# An antibody Fv against a Thomasclavelia DNA-packaging protein

The target was a DNA-packaging protein from Thomasclavelia, or possibly one domain of it.

Target sequence: MDQKNKSFYLEKIKILLDIDDTDIYDSKIEILLSGAINTLKKAGIPEIEKDSELATNYAICLALETSKLMDMDFNSDILQRLYITSVVTLRTEFTDEK

Starting Fv: VH: EVQLVQSGPELKKPGASVKVSCKASGYEFTDYRINWVRQAPGQGLEWMGWIKTSTGEPTYADDFKGRFVFSLDTSVSTAYLQISSLKAEDTAVYYCERRGLSSNWGQGTLVTVSS VL: DIQVTQSPSSLSASVGDRVTITCITSTDTLFNLNWYQQKPGKVPKLLISGASYLAPGVPSRFSGSGSGTDFTLTISSLQPEDVATYYCLQRFNYPRTFGQGTKVEIK

Modelled complex:
């Protein structure tokens, strides 16, 4: 993932986790972002460009995967519901036969 | 205790400049972004942007790109808002705000621009 | 920029009344909407974060609901100290944008 996409998704993850008021977790989130990307690839979801109409769905998936690795639980029920819908949307877009 | 203490009211003529200060205490200044919010007399709140206190990197809302400059002095835990080429419509209360574990607002600084 | 429209612009109600304020955003903001209270002559105060999460020390008569584009702040039983202007703030996209405010008064 290039630096412009990393910066975009880092900020969206922070917004979704309600930590965009601080930068103290940024180094940890950047490391965990690589893990979250790989987890989603294994689930059939490729890297998605920040300009894509699917970027919000991808950001939601990245935020939940990152939150699991950080042991954070703010608004997790809402984020988990959004995650389920987003995973279905993204997998539908990237799997054309079933 | 977290506190944000702003500089006192300013009376300026059109075309002048003003620099509002926001001194933070009670926490590690470089851990949290500082937001700036404007409220014109009798009007609502406007988010102007923020500054990352760890790097000094500002972010501005579109209406505040240009004459409005955010800056820091981390040695005295202080954020600054500078407004150049003041116009009458810049008359407002300017708040600094830190959101983190709690939401803390400065007391506001009234800037009045009048001929 | 995301437009944020509050309804009503002002209201007057009796002590004990249920008060409902709505906030509509021009695009989906998911759950990333805050509510603020500003009492006359005072600085703004956070009431609700994340559409529905009550800030520490805020009385339980305040509640928030909604997601996406439609959000509601409810005061279950209006009290004299609730006289204020209420603002919503969307914080999903930059720039962050406030609603225009709702002024609440007692009859």
């Amino acid at each position: 993932m290039d630096q412009k996409n990393k910066s975009f998704y880092l900020e969206k993850i922070k917004i979704l986790l309600d930590i965009d008021d601080t930068d103290i977790y940024d180094s940890k989130i950047e490391i965990l972002l690589s893990g979250a990307i790989n987890t989603l690839k294994k689930a059939g979801i490729p890297e998605i460009e920040k300009d894509s109409e699917l970027a919000t769905n991808y950001a939601i998936c990245l935020a939940l995967e990152t939150s699991k690795l950080m042991d954070m639980d703010f608004n997790s029920d809402i984020l988990q519901r959004l995650y389920i819908t987003s995973v279905v949307t993204l997998r539908t877009e990237f799997t054309d036969e079933k | 205790e977290v506190q944000l203490v702003q500089s006192g009211p300013e009376l300026k003529k059109p075309g002048a400049s003003v620099k509002v200060s926001c001194k933070a205490s009670g926490y590690e200044f470089t851990d949290y972004r500082i937001n700036w919010v404007r409220q014109a007399p009798g009007q609502g709140l406007e988010w102007m942007g923020w500054i990352k206190t760890s790097t000094g990197e500002p972010t501005y809302a579109d209406d505040f790109k240009g004459r409005f400059v955010f800056s820091l002095d981390t040695s005295v835990s202080t954020a600054y808002l500078q407004i150049s080429s003041l116009k009458a419509e810049d008359t407002a209360v300017y708040y600094c705000e830190r959101r983190g574990l709690s939401s803390n607002w400065g007391q506001g600084t009234l800037v009045t621009v009048s001929s | 920029d995301i437009q944020v429209t509050q309804s009503p612009s002002s209201l007057s109600a009796s002590v004990g009344d249920r008060v409902t304020i709505t906030c509509i955003t021009s695009t989906d903001t998911l759950f990333n909407l805050n509510w603020y209270q500003q009492k006359p002559g005072k600085v703004p105060k956070l009431l609700i974060s994340g559409a529905s999460y009550l800030a520490p020390g805020v009385p339980s008569r305040f509640s928030g609901s909604g997601s996406g584009t439609d959000f509601t702040l409810t005061i279950s039983s209006l009290q004299p100290e609730d006289v204020a202007t209420y603002y919503c703030l969307q914080r999903f996209n930059y720039p962050r944008t406030f609603g225009q405010g709702t002024k609440v008064e007692i009859k």

All structures and binding outcomes here were computed, not measured.

## CDR-L1, CDR-H3 and their neighbours

The first candidate was L:F31Y/L:N32G (H: and L: mark the binder's heavy and light chains, target residues have no prefix, and numbering is sequential along each chain). L:F31 lay against L16, I78 and L82, while L:N32 hydrogen-bonded to the I15 backbone. Introducing the pair left predicted affinity about the same, so the starting design remained the template. The tyrosine added L79 and a hydrogen bond to the L16 backbone, but the glycine made no lasting contact. Gain and loss may have cancelled.

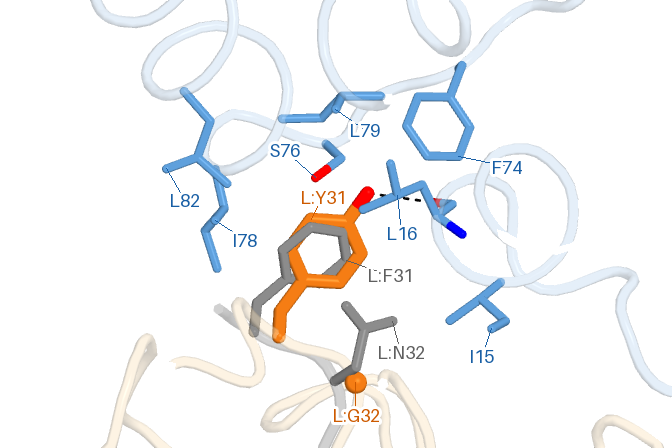
L:F31Y/L:N32G beside target I15, L16, I78, L79 and L82, with old side chains gray, new ones orange and target residues blue. Each close-up shows one of several predicted models, with close polar atoms joined by dashes; the text goes by what most predictions agree on, which may be fewer bonds.

H:R99N/L:N93G replaced a salt-bridge partner of D18 and a hydrogen-bond partner of K12. Predicted binding moved downward, and the pair was dropped. H:N99 only grazed D21, and L:G93 only grazed K12. Losing a positive charge beside the acidic loop of D18, D20 and D21 was a plausible cause.

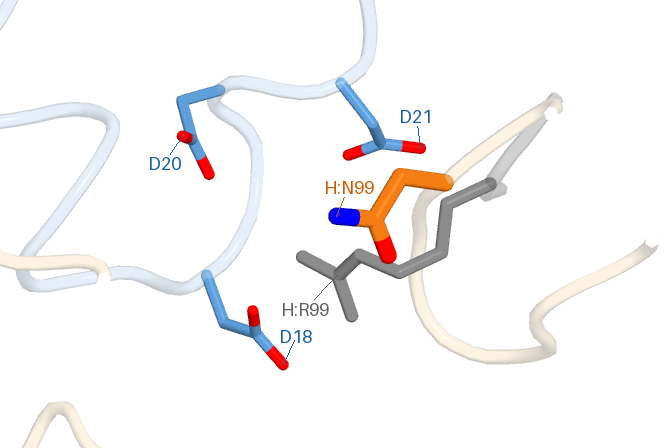
H:R99N near target D18, D20 and D21.

In H:Y32F/H:G100Y, the old tyrosine had rested on D21 and T22, and the glycine backbone had hydrogen-bonded to D21. These swaps favored binding in the model and became the template. H:F32 kept only T22, while H:Y100 lay against T22 and hydrogen-bonded to Y25. The added ring may have covered more surface, though neither swap was tried alone.

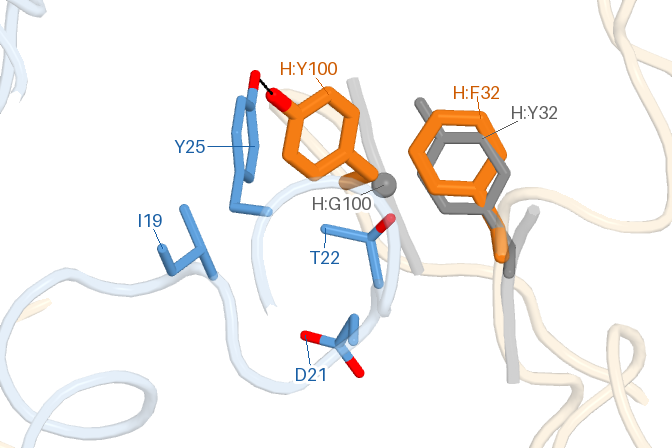
H:Y32F/H:G100Y with target I19, D21, T22 and Y25.

L:T29I/L:F31Y changed a threonine with no stable target contact and the phenylalanine on L16, I78 and L82. Introducing them raised predicted affinity, and both were carried forward. L:Y31 again reached L79 and the L16 backbone, while L:N32 lost its bond to I15. The hydroxyl may have helped by finding a polar partner beside a hydrophobic patch. L:I29 still made no stable contact, but an indirect effect on the loop could not be excluded.

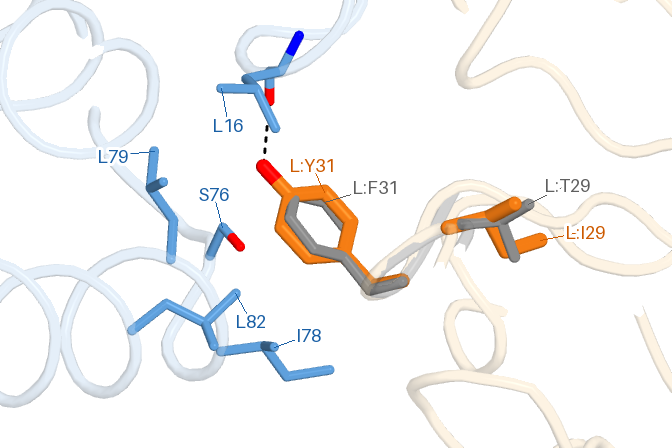
L:T29I/L:F31Y near target L16, I78, L79 and L82.

L:N93E, in CDR-L3, altered the asparagine bonded to K12. Predicted binding shifted neither way, and the template stood. The glutamate merely brushed K12, forming no salt bridge despite the opposite charges. The original bond therefore seemed dispensable, which pointed toward H:R99N as the costlier half of the earlier pair.

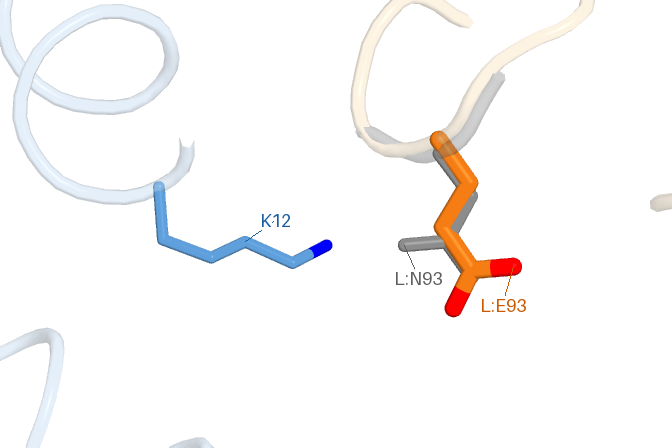
L:N93E beside target K12.

H:Y100D/L:Y31F removed both new tyrosines. H:Y100 had by then been touching I19, T22 and Y25, and L:Y31 the hydrophobic patch and L16 backbone. The pair had a neutral influence on modelled binding and was not kept. H:D100 made no lasting contact, and L:F31 retained only L16, I78 and L82. The contacts did not explain this tolerance, which cautioned against crediting either tyrosine with the earlier gains.

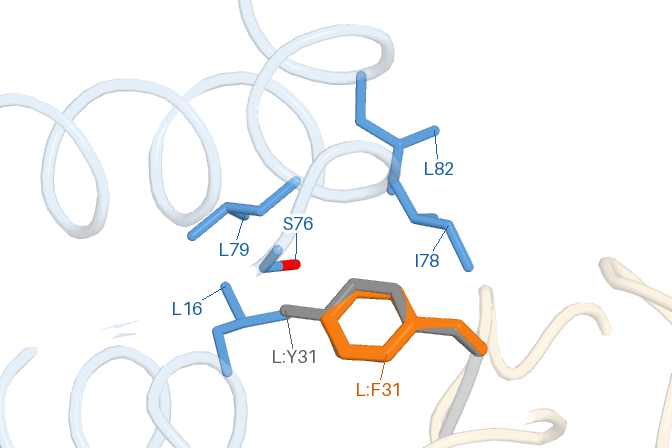
L:Y31F against target L16, I78, L79 and L82.

## CDR-L3 and CDR-L2

L:F92L/L:Y94F changed the aromatics of CDR-L3. L:F92 bonded to K12 through its backbone, while L:Y94 lay on E11 and I15 and hydrogen-bonded to E11 and D20. Introducing the swaps lowered predicted affinity, and they were discarded. L:L92 preserved the backbone bond, but L:F94 lost its hold altogether, and L:R91 lost its bond to the I15 backbone and its packing against D18. The missing hydroxyl, well suited to carboxylates, was the likelier cause, though the leucine may have contributed.

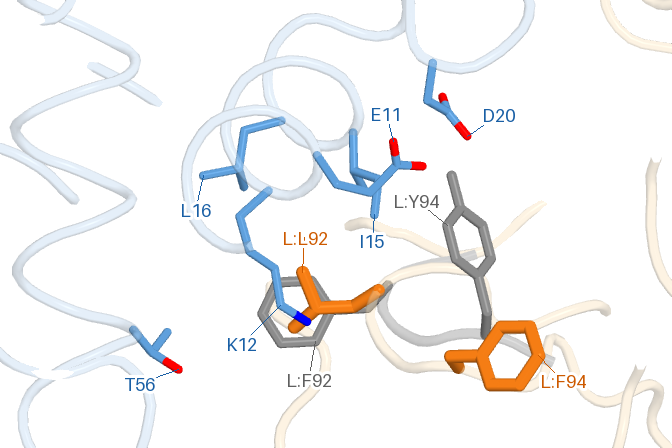
L:F92L/L:Y94F among target E11, K12, I15, L16, D20 and T56.

L:Y53N, in CDR-L2, replaced a tyrosine that only skimmed N75, S76, D77 and I78. Predicted binding moved upward, making this the new template. L:N53 hydrogen-bonded to N75, as did the L:G50 backbone, and L:Y31 gained contact with F74 and N75. With only one swap, the credit was clear. The smaller amide probably let this target loop settle closer to the light chain.

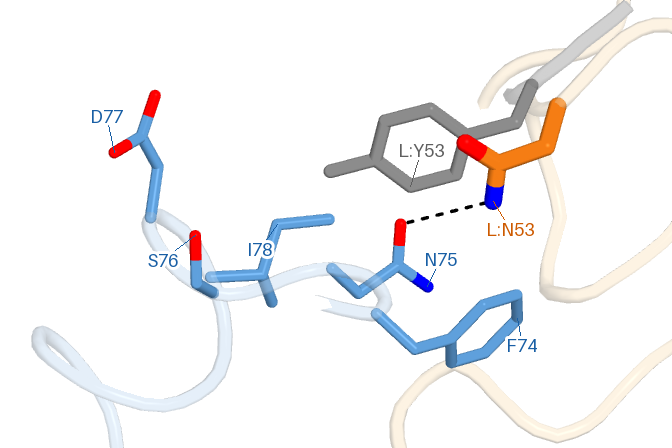
L:Y53N alongside target F74, N75, S76, D77 and I78.

## The heavy chain near D23 and the hydrophobic patch

H:S54N, in CDR-H2, changed a serine hydrogen-bonded to D23. Its influence on modelled binding was neutral, so the serine stayed. The asparagine made only glancing contact with D23, and H:R33 no longer rested on D20. The serine's bond apparently contributed little.

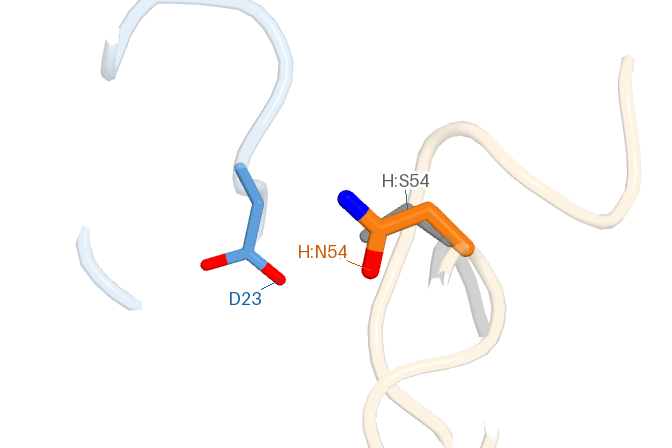
H:S54N beside target D23.

H:R33G/L:Y31L altered both chains. H:R33 formed salt bridges with E11 and D23, bonded to the D20 and D21 backbones, and sat near the like-charged K14. L:Y31 spanned L16, F74, N75, I78 and L82. Introducing the pair sharply lowered predicted affinity, and the template was unchanged. H:G33 kept only the backbone bond to D21, and L:L31 only I78 and L82. H:W50 also lost D20, H:R99 its packing on D21, and L:G50 its bond to N75. Both the acidic and hydrophobic regions appeared to loosen, so neither swap could take sole blame.

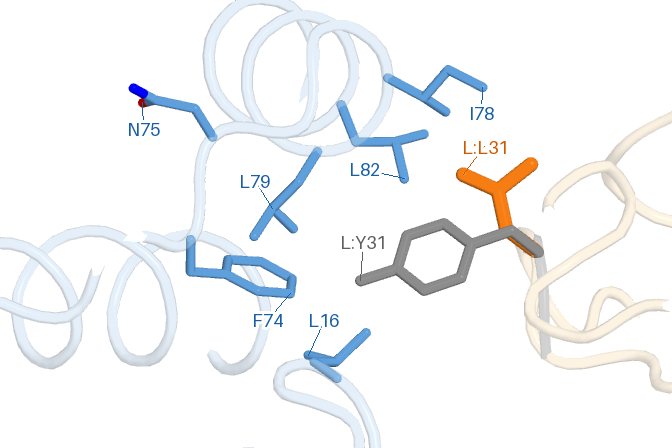
L:Y31L near target L16, F74, N75, I78, L79 and L82.

L:N32L/L:N53W replaced an asparagine that now just brushed I15 and L16, and another bonded to N75. Predicted binding went down, and neither swap was kept. L:L32 did settle against I15 and L16, and L:W53 against N75, but the hydrogen bonds from positions L:53 and L:50 disappeared, as did L:Y31's contact with N75. Like the original tyrosine, tryptophan was probably too bulky for a close fit to this loop.

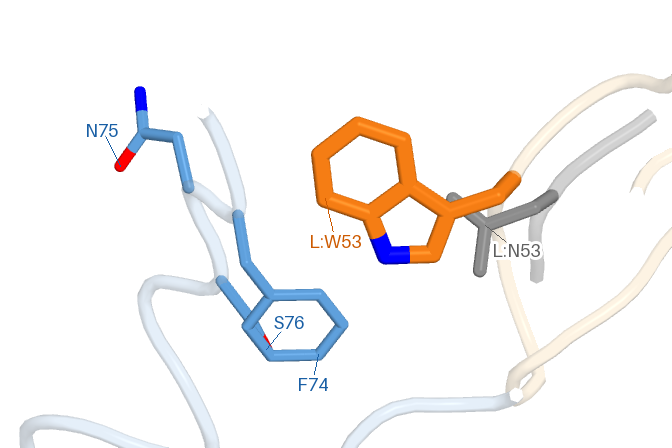
L:N53W beside target F74, N75 and S76.

L:L30F/L:S52G changed a leucine seated on T56, I60 and L82, and a serine at the fringe of N75. These swaps disfavored binding in the model and were set aside. L:F30 touched the same residues, and L:G52 made no stable contact, so the contacts offered little explanation. The ring may have fitted less well, or glycine may have loosened CDR-L2.

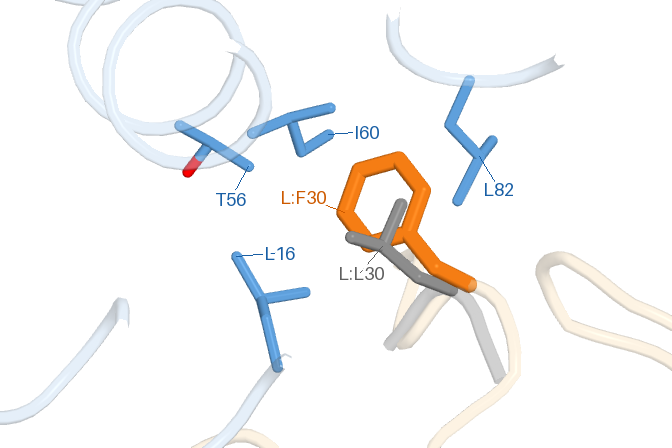
L:L30F against target L16, T56, I60 and L82.

## Around the acidic loop

H:R99L/L:R96K replaced the arginine bridging D18 and D21 and the one bridging D20 and D21. Introducing them lowered predicted affinity, so both arginines stayed. H:L99 still lay on D21 but could form no salt bridge, L:K96 bridged only D21, and L:R91 lost its bond to I15. Arginine's broad guanidinium group probably spanned neighbouring carboxylates better than either replacement.

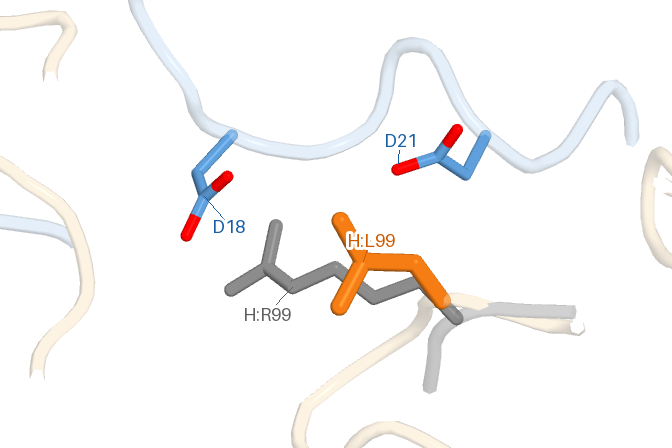
H:R99L near target D18 and D21.

H:D31E lengthened a CDR-H1 residue that rested on I24 and bonded to T22 through its backbone. Predicted binding showed no clear change, and the template stood. Glutamate preserved both interactions, as might be expected when the hydrogen bond does not involve the side chain.

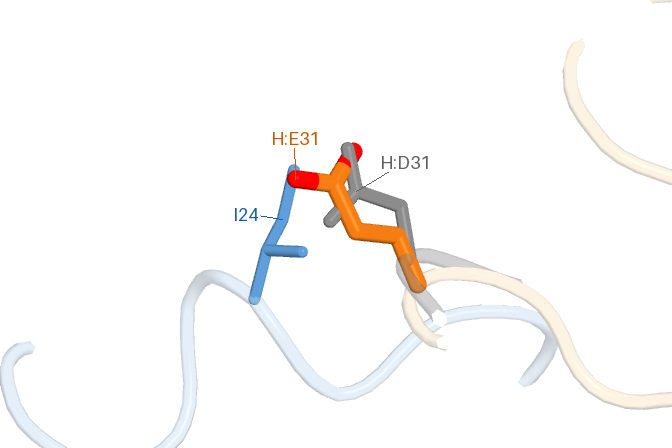
H:D31E beside target I24.

H:S54E/L:R91N changed the serine bonded to D23 and an arginine that bridged D18 and D20 and bonded to the I15 backbone. The pair strongly disfavored modelled binding and was not kept. H:E54 only grazed D23, and L:N91 only grazed I15 and D20. H:R99 picked up a salt bridge to D20, but H:W50 lost D20 and L:Y31 lost F74 and N75. Since H:S54N had been tolerated, the missing arginine was the leading suspect, although placing glutamate near D23 could have added repulsion.

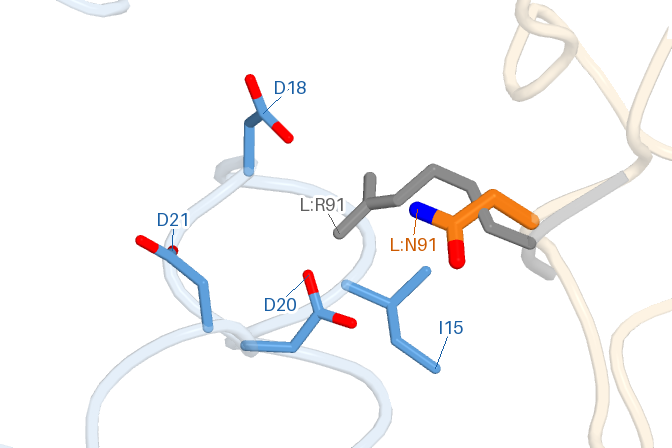
L:R91N near target I15, D18, D20 and D21.

## The whole interface

The best design carried H:Y32F/H:G100Y/L:T29I/L:F31Y/L:Y53N. It was predicted to bind far better than the starting Fv, with a confidently modelled interface.

Final Fv: VH: EVQLVQSGPELKKPGASVKVSCKASGYEFTDFRINWVRQAPGQGLEWMGWIKTSTGEPTYADDFKGRFVFSLDTSVSTAYLQISSLKAEDTAVYYCERRYLSSNWGQGTLVTVSS VL: DIQVTQSPSSLSASVGDRVTITCITSTDILYNLNWYQQKPGKVPKLLISGASNLAPGVPSRFSGSGSGTDFTLTISSLQPEDVATYYCLQRFNYPRTFGQGTKVEIK

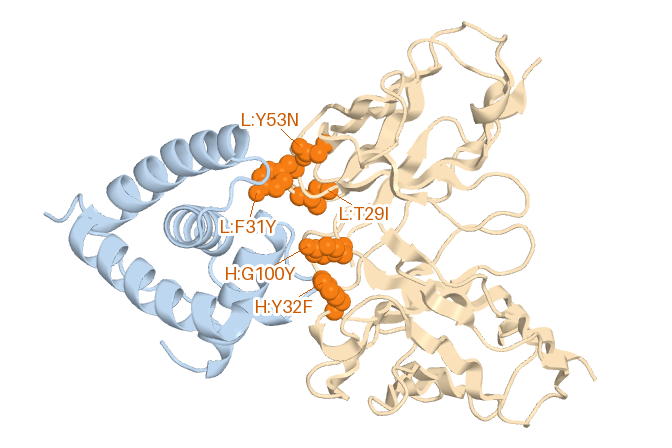
The final complex, with the target pale blue, the binder pale orange and side chains that differ from the start as orange spheres.

The predictions favored arginines at H:33, H:99, L:91 and L:96, facing the acidic surface of E11, D18, D20, D21 and D23. Every candidate that removed one fared worse, though always alongside another swap. Tyrosine at L:94 appeared to support this network through its hydroxyl.

On the hydrophobic patch of L16, I60, I78 and L82, the predictions favored leucine at L:30 and an aromatic ring at L:31, with no isolated evidence for tyrosine over phenylalanine. The clearest single preference was at L:53, where a small asparagine able to hydrogen-bond to N75 did better than a large ring.

H:31, H:54 and L:93 each tolerated a polar swap, and H:100 made no stable contact in the final model. The changes to avoid, on these predictions, were removing the arginines or the L:94 hydroxyl, crowding N75, and perhaps enlarging L:30 or adding negative charge beside D23.